Side-chain swaps in a minibinder against an ESAT-6-like protein

The target is an ESAT-6-like protein from Actinomycetes.

Target sequence: MADLYVDEGELQSLSSTLSQRVDHMEAIIDNVPMTSAYLANNWEGEAARAAFNRMRMTEEALRETAEALSRARQLLDEAIRTYEETEQTVSSLWSL

Starting binder: MSEEEREQLDELIEDAEDNFDFVVKWKRYLERLYPSDPPPNDERGREVLEAAERVEEKFKELIEILKEERRAAE

Co-folded model of the target and the binder:
């Protein structure tokens, strides 16, 4: 169990990776709304309604997933800051 | 659905599956940090673990929706 202790370098690397994945998903999402708007404007009959609803479901799923990932990155960054503050407090006590 | 649209959908599925694999590994790492062996932690690790679980659930749902759309395109 060599990894029982917090490795701040690994946590920062993880945060950087999460940030990159959030940016990537947000870029994907920017392209999906254009497709949905096009279908809404050119809608004809039942097949078009089904395609529009399918596109809407995909867009919603992408947005919800990106939001969950972005929140996880924010919470990780807050946890890293808390660890840094805790270590600083312990170090100050030992200097007394 | 055009050949280009099918290829884009295949890329989305591949990207989502890669992200899912990343989140599973990340969650396993956090689970090693969260248990009481090492010394007890405050609730910051718990919040991050719960967020990772939510991300895992959302990627599962996304992949299911994308694969359903891919099957409909055949």
């Amino acid at each position: 169990m060599a990894d029982l202790y917090v490795d701040e370098g690994e946590l920062q690397s993880l945060s950087s990776t999460l940030s990159q994945r959030v940016d990537h998903m947000e870029a994907i999402i920017d392209n999906v709304p254009m497709t949905s708007a096009y279908l809404a404007n050119n809608w004809e009959g039942e097949a078009a309604r089904a395609a529009f609803n399918r596109m809407r479901m995909t867009e919603e799923a992408l947005r919800e997933t990106a939001e969950a990932l972005s929140r996880a990155r924010q919470l990780l960054d807050e946890a890293i800051r808390t660890y840094e503050e805790t270590e600083q407090t312990v170090s100050s006590l030992w200097s007394l | 659905m055009s050949e280009e649209e099918r290829e884009q959908l295949d890329e989305l599925i591949e990207d989502a599956e890669d992200n899912f694999d990343f989140v599973v590994k990340w969650k396993r790492y956090l689970e090693r940090l969260y248990p009481s062996d090492p010394p007890p932690n405050d609730e910051r690790g718990r919040e991050v673990l719960e967020a990772a679980e939510r991300v895992e659930e959302k990627f599962k749902e996304l992949i299911e929706i994308l694969k359903e759309e891919r099957r409909a395109a055949e």

All structures and effects described here come from computational predictions of the complex, not from measurements.

1. The first candidate combined p.Phe22Leu and p.Val55Ser and greatly underperformed the starting design in silico. Phe22 had covered target Leu14, Thr17, Leu18 and Arg21, whereas leucine reached neither target leucine. Ser55 traded valine's contact with target Ala68 and Leu69 for a hydrogen bond to the Ala68 backbone. Both helices thus gave up nonpolar contact, a likely cause, and the start remained the template.

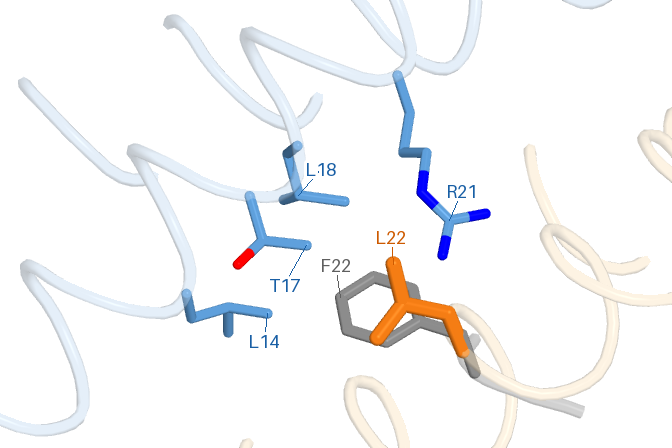
Binder p.Phe22Leu by target Leu14, Thr17, Leu18 and Arg21, with the old side chain gray, the new one orange and target residues blue. Throughout, dashed lines are the polar contacts of just the one model drawn; the description keeps to bonds found in a majority of the models.

2. Together, p.Asp37Met, p.Lys58Asn and p.Glu69Ser produced a large predicted loss. The candidate could not be placed reliably on the target, so its contacts were unknown. In the template, Asp37 had no lasting contact, but Lys58 formed a salt bridge with target Glu64 and lay against Thr65, while Glu69 paired with target Arg54. Short, neutral replacements could not supply those charge pairs.

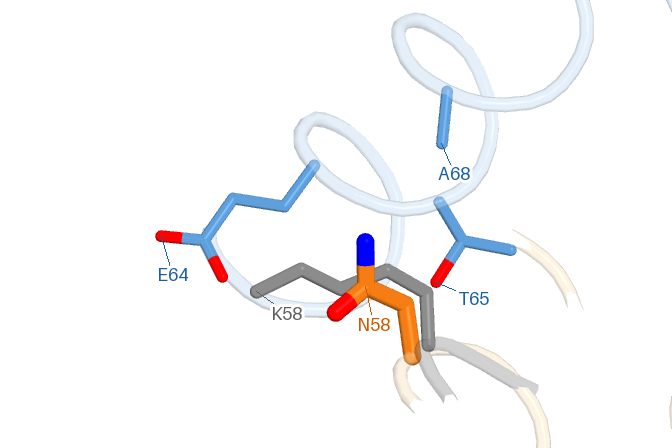
Binder p.Lys58Asn, overlaid on the earlier pose, near target Glu64, Thr65 and Ala68.

3. The combination of p.Asn19Trp, p.Lys58Leu and p.Glu69Ala was computed to be highly unfavorable. Again no trustworthy pose emerged. The same charges were removed, and a bulky ring replaced the amide that had hydrogen-bonded to target Arg21. Any of these swaps could have contributed.

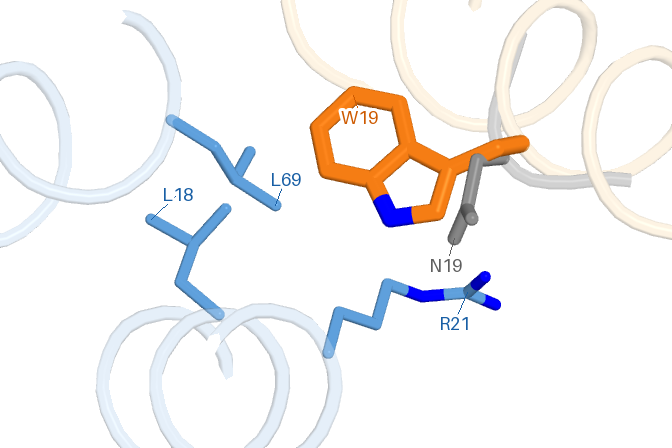
Binder p.Asn19Trp, overlaid on the earlier pose, near target Leu18, Arg21 and Leu69.

4. With p.Leu33Val and p.Leu62His, the candidate was expected to be a much weaker binder. Val33, on the first helix, lost target Val6 and only grazed Tyr5. On the second helix, Leu62 had nestled against target Ala61, Leu62 and Thr65, but histidine kept only the leucine. A polar ring probably suited this largely nonpolar patch poorly.

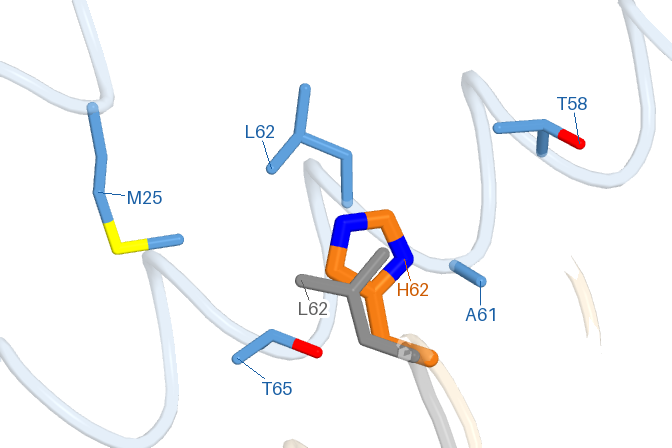
Binder p.Leu62His among target Met25, Thr58, Ala61, Leu62 and Thr65.

5. Introducing p.Leu12Tyr, p.Leu33Trp and p.Pro38Tyr left the prediction essentially unchanged. Tyr12 kept target Ile28 and added Val32, while Trp33 kept target Val6 and added Ala79. In the binder's loop, Tyr38 reached target Tyr83 and hydrogen-bonded to Glu87. The extra contact brought no net benefit, and the template stayed.

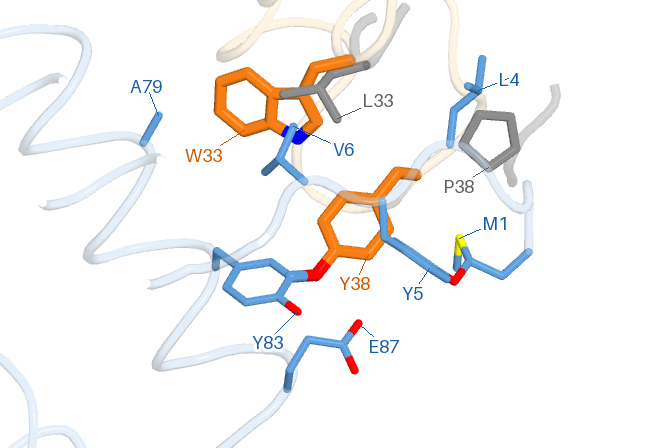
Binder p.Leu33Trp and p.Pro38Tyr with target residues including Val6, Ala79, Tyr83 and Glu87.

6. A candidate carrying p.Pro38Arg, p.Glu47Lys and p.Leu62Thr underperformed in silico. Arg38 found no stable partner, and Lys47 brushed target Leu75 as glutamate had. In a shifted pose, Thr62 still touched target Ala61 and Leu62 and hydrogen-bonded to Thr65 and the Ala61 backbone. Those bonds may have been poor compensation for leucine's larger nonpolar surface.

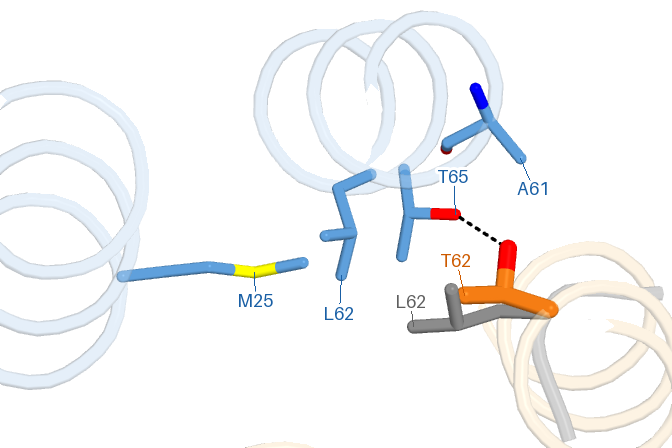
Binder p.Leu62Thr beside target Met25, Ala61, Leu62 and Thr65.

7. The swaps p.Pro38Tyr, p.Asp42Ser and p.Glu69Asp were computed to be neutral overall. Neither loop position held the target before or after, so the Tyr38 contacts of candidate 5 did not recur. The pose moved, but the shorter Asp69 preserved the salt bridge to target Arg54 and added a hydrogen bond to Thr58.

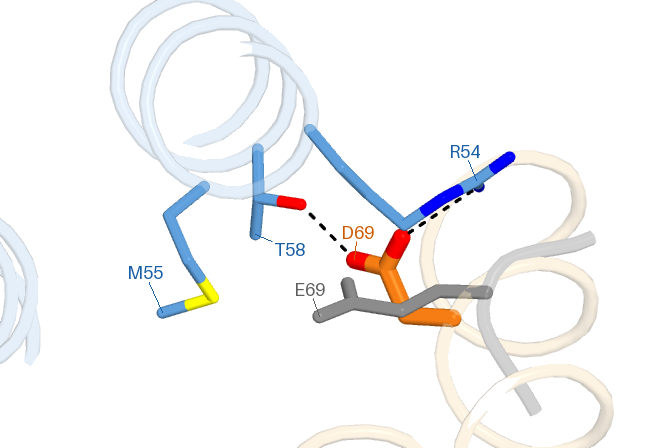
Binder p.Glu69Asp near target Arg54, Met55 and Thr58.

8. Pairing p.Phe22Leu with p.Tyr29Arg gave neither a predicted gain nor a loss. Leu22 retained only target Arg21. Tyr29 had hydrogen-bonded to target Glu10, whereas arginine, in a shifted pose, formed a salt bridge with it, bonded to Ser13 and leaned on Leu14. These additions may have offset the missing ring. Since Leu22 was tolerated here, suspicion for candidate 1 also fell on Ser55.

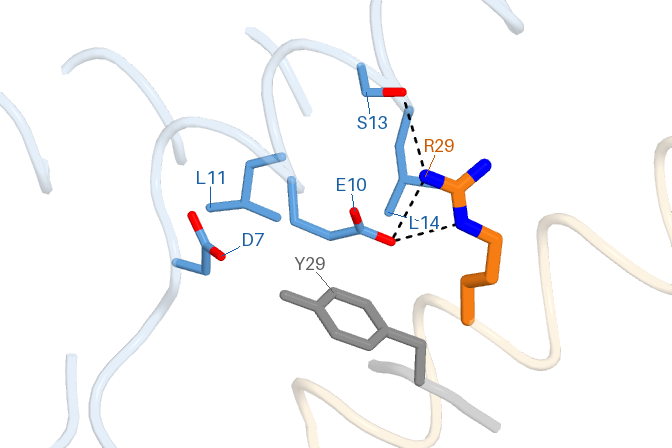
Binder p.Tyr29Arg with target residues including Glu10, Ser13 and Leu14.

9. With p.Leu33Glu, p.Pro38Ala and p.Glu69Ala, the candidate performed on a par with the template in silico. Glu33 let go of target Val6, Ala38 stayed uninvolved, and Ala69 lost the salt bridge to target Arg54. As the pose adjusted, binder Tyr29 settled against target Glu10 and Leu11. The lost contacts appeared dispensable, pointing toward Lys58, also replaced in candidates 2 and 3, as the more important charge.

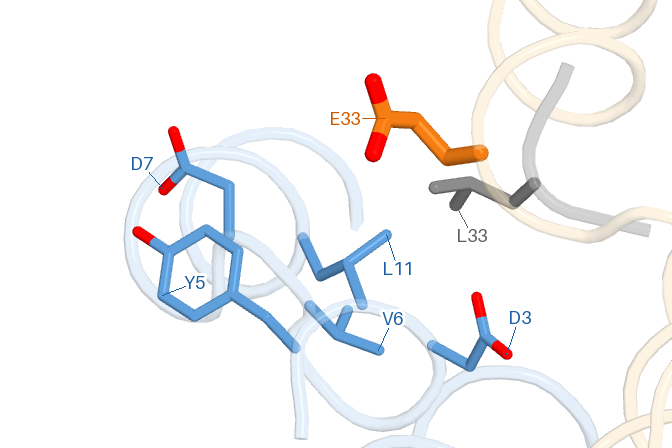
Binder p.Leu33Glu near target residues including Tyr5, Val6 and Leu11.

10. Combining p.Val48Ala and p.Glu69Asp led to a predicted loss. Val48 had sat against target Leu75 and Leu76, but alanine scarcely reached Leu75, and nearby binder Arg44 lost target Ala79 and Thr82. Asp69 still paired with target Arg54, as in the neutral candidate 7, making the trimmed valine the likelier cause.

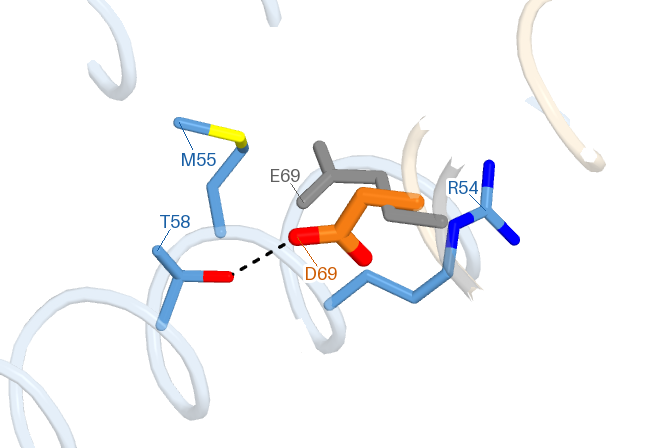
Binder p.Glu69Asp alongside target Arg54, Met55 and Thr58.

11. The candidate with p.Tyr29Arg and p.Glu68Asp outperformed the template in silico. Arg29 again replaced tyrosine's hydrogen bond with a salt bridge to target Glu10, and engaged Ser13 and Leu14. The pose shifted, letting binder Trp26 bond to the backbone of target Leu14 and Leu30 touch its side chain. Position 68 made no lasting contact in either form, so arginine, with a charged tip on a long aliphatic stem, was the plausible contributor, though it was not tested alone. Both swaps were carried into the new template.

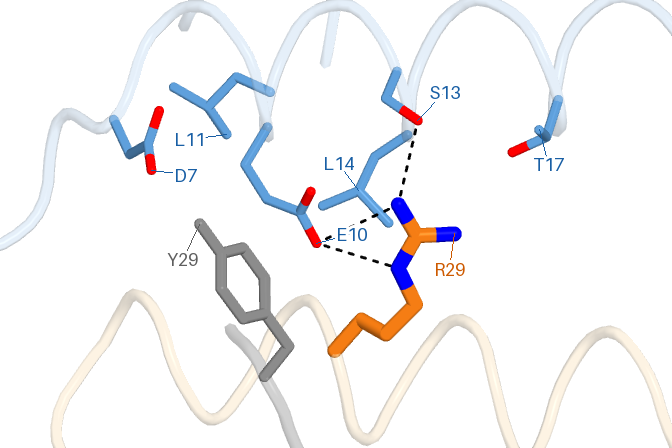
Binder p.Tyr29Arg near target residues including Glu10, Ser13, Leu14 and Thr17.

12. Adding p.Asp42Asn and p.Glu69Asp made little computed difference. In the new template, loop residues Asp42 and Tyr34 hydrogen-bonded to target Tyr83, and both bonds disappeared in this candidate. Asp69 still touched target Arg54 but exchanged the salt bridge for a hydrogen bond to Thr58. None of the lost bonds seemed essential.

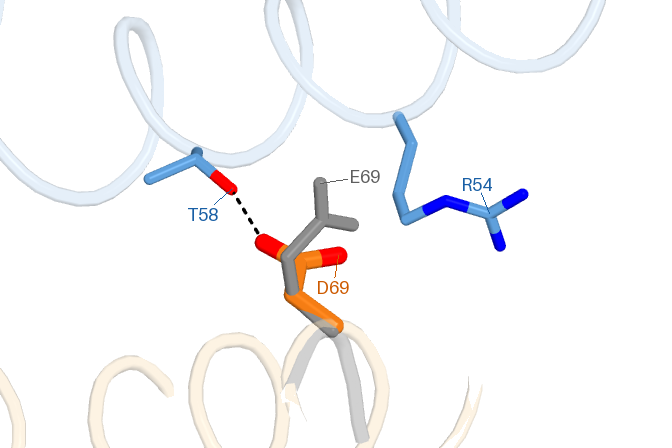
Binder p.Glu69Asp next to target Arg54 and Thr58.

13. A large predicted loss followed p.Leu33Tyr, p.Phe59Leu and p.Leu62Trp. Tyr33 kept target Glu10 and Leu11 and added Val6 and Asp7, while Leu59 retained target Thr65. Trp62, however, left target Leu62 and Thr65 for Met57 and Thr58, keeping only Ala61. The pose shifted, and binder Lys58 also lost target Thr65. The indole may have been too large for this site, although the other swaps could share the blame.

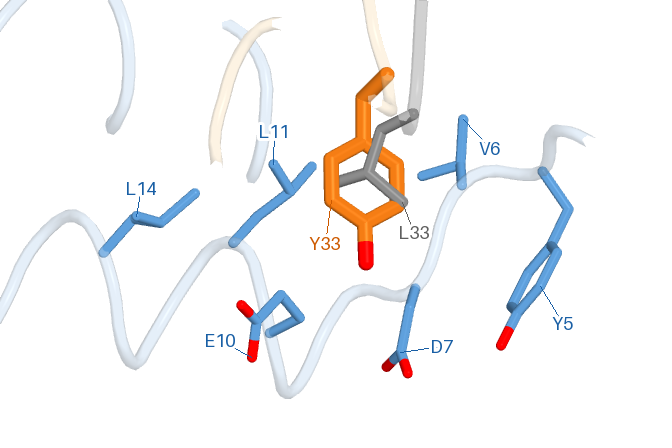
Binder p.Leu33Tyr with target residues including Val6, Asp7, Glu10 and Leu11.

14. With p.Met1Ser, p.Gln8Phe and p.Phe22Trp, the candidate was expected to be a stronger binder. Position 1 stayed out of contact. Gln8 had only skimmed target Asn31 and Pro33, whereas Phe8 rested on Thr35 and Met55. Nearby, binder Glu4 gained a hydrogen bond to target Tyr38, and Glu5 a salt bridge to Arg54. Trp22 covered target Thr17, Leu18 and Arg21, as phenylalanine had. Either ring may have buried more surface, so the credit could not be divided. All three swaps entered the template.

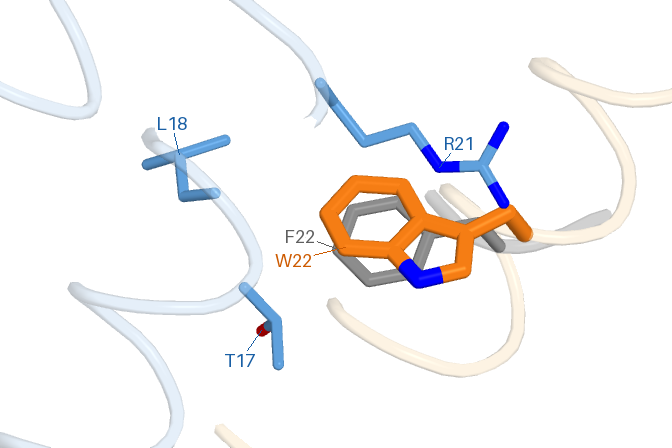
Binder p.Phe22Trp against target Thr17, Leu18 and Arg21.

15. The pair p.Tyr34Phe and p.Arg44Gln roughly matched the template in silico. Lacking a hydroxyl, Phe34 lost its bond to target Tyr83 but stayed against that ring and reached Leu11. Gln44 replaced the salt bridge to target Glu78 with a bond to its backbone, keeping Ala79 and Thr82. Preserved packing may explain the tolerance.

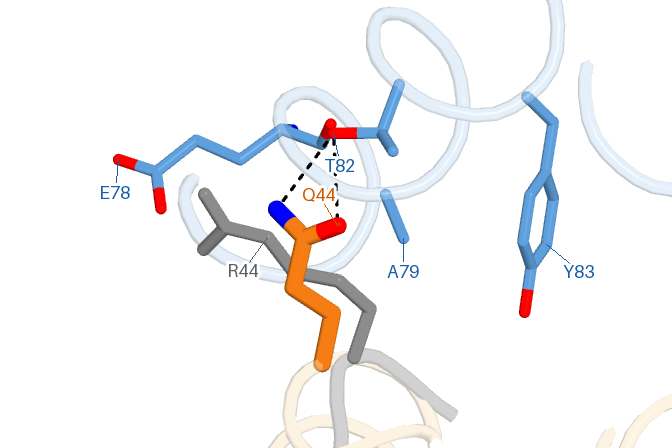
Binder p.Arg44Gln near target Glu78, Ala79, Thr82 and Tyr83.

16. No clear predicted change came from p.Glu4Leu, p.Arg44Lys and p.Leu62Ile. Leu4 touched target Tyr38 without the hydrogen bond, and Lys44 kept the salt bridge to target Glu78 but not the bond to Thr82. Ile62 lost target Thr65 while holding Ala61 and Leu62. Unlike histidine, threonine or tryptophan, it preserved leucine's size and aliphatic character, which probably mattered.

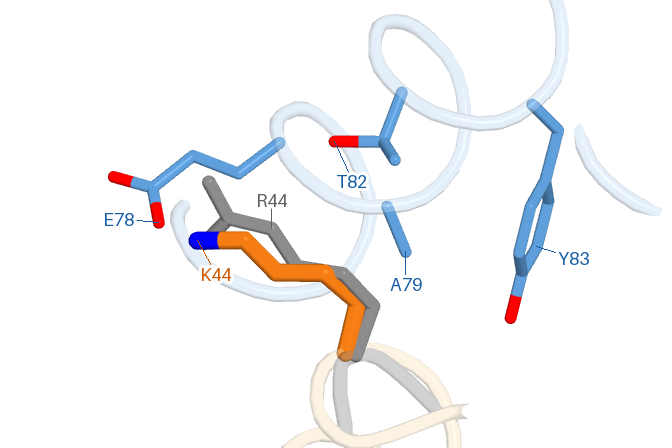
Binder p.Arg44Lys beside target Glu78, Ala79, Thr82 and Tyr83.

17. The set p.Asn41Pro, p.Asp42Leu and p.Ala72His was computed to be about as favorable as the template. Pro41 made a new contact with target Val6, and His72 lay against target Arg54, which alanine had only grazed. Leu42 lost target Tyr83, and binder Tyr34 lost its bond there too. These peripheral changes may have cancelled out or simply mattered little.

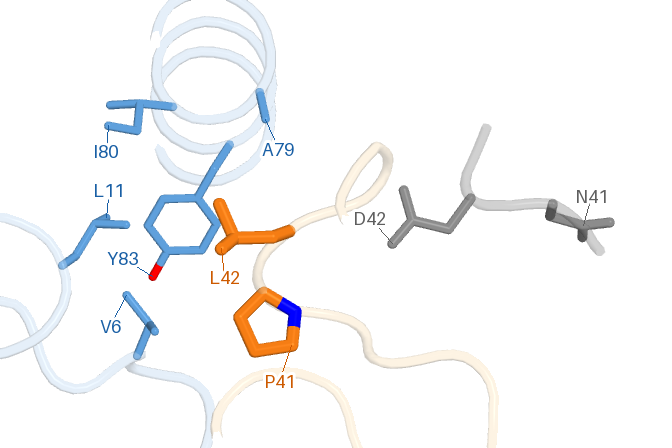
Binder p.Asp42Leu and p.Asn41Pro, with the old binder overlaid on the new pose, near target residues including Val6 and Tyr83.

18. With p.Glu5Trp, p.Leu66Ala and p.Ala73Leu, the candidate was expected to bind about as well as the template. Trp5 gave up target Ala51 and the Arg54 salt bridge to occupy Val32, Thr35 and Met55, while binder Phe8 moved from Thr35 and Met55 to Ile28. One ring apparently just took over the other's patch. Positions 66 and 73 had marginal contact at most, and the template was kept.

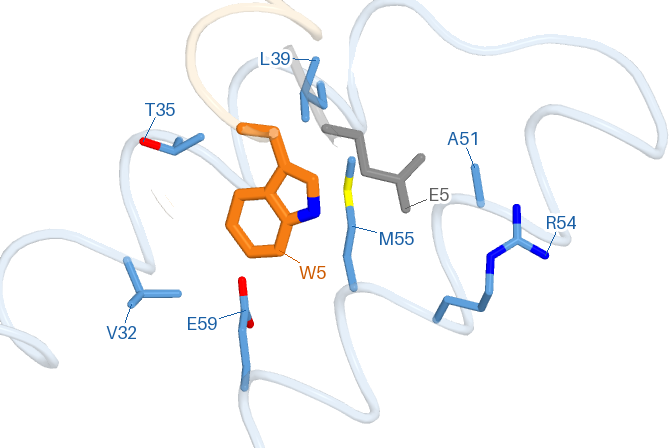
Binder p.Glu5Trp with target residues including Val32, Thr35, Arg54 and Met55.

The best design was candidate 14, a large predicted gain over the start with a confidently modelled interface. It carried p.Met1Ser, p.Gln8Phe, p.Phe22Trp, p.Tyr29Arg and p.Glu68Asp.

Final binder: SSEEEREFLDELIEDAEDNFDWVVKWKRRLERLYPSDPPPNDERGREVLEAAERVEEKFKELIEILKDERRAAE

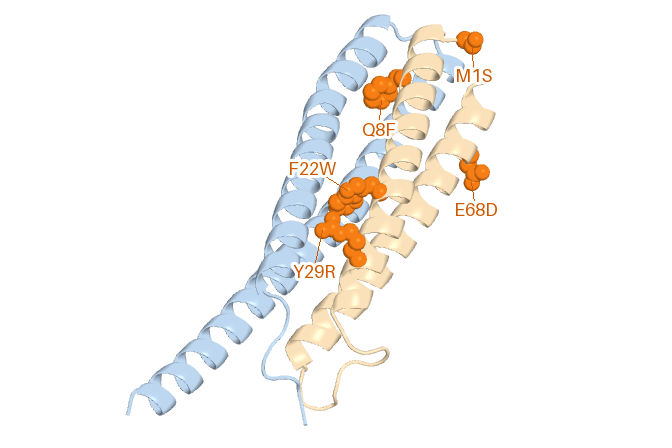
The whole final complex, with the target pale blue, the binder pale orange and side chains that differ from the start as orange spheres.

For this target, the predictions favored nonpolar contact along both binder helices, supported by a few charge pairs. On the first helix, that meant aromatic rings at position 8 against target Thr35 and Met55, and at 22 and 26 over target Leu14, Leu18 and Arg21. Arginine at 29 faced target Glu10. On the second, it meant valines at 48 and 55 against target Leu75, Leu76, Ala68 and Leu69, lysine at 58 opposite target Glu64, and leucine or isoleucine at 62 against target Ala61 and Leu62.

Because swaps came in groups, these preferences are inferences. The predictions argued against shrinking the valines, removing Lys58, or putting polar or oversized side chains at 62. Binder positions 33, 38, 42, 44 and 69 tolerated varied side chains in at least some combinations, and extra contacts around the edge of the interface did not reliably bring a predicted gain.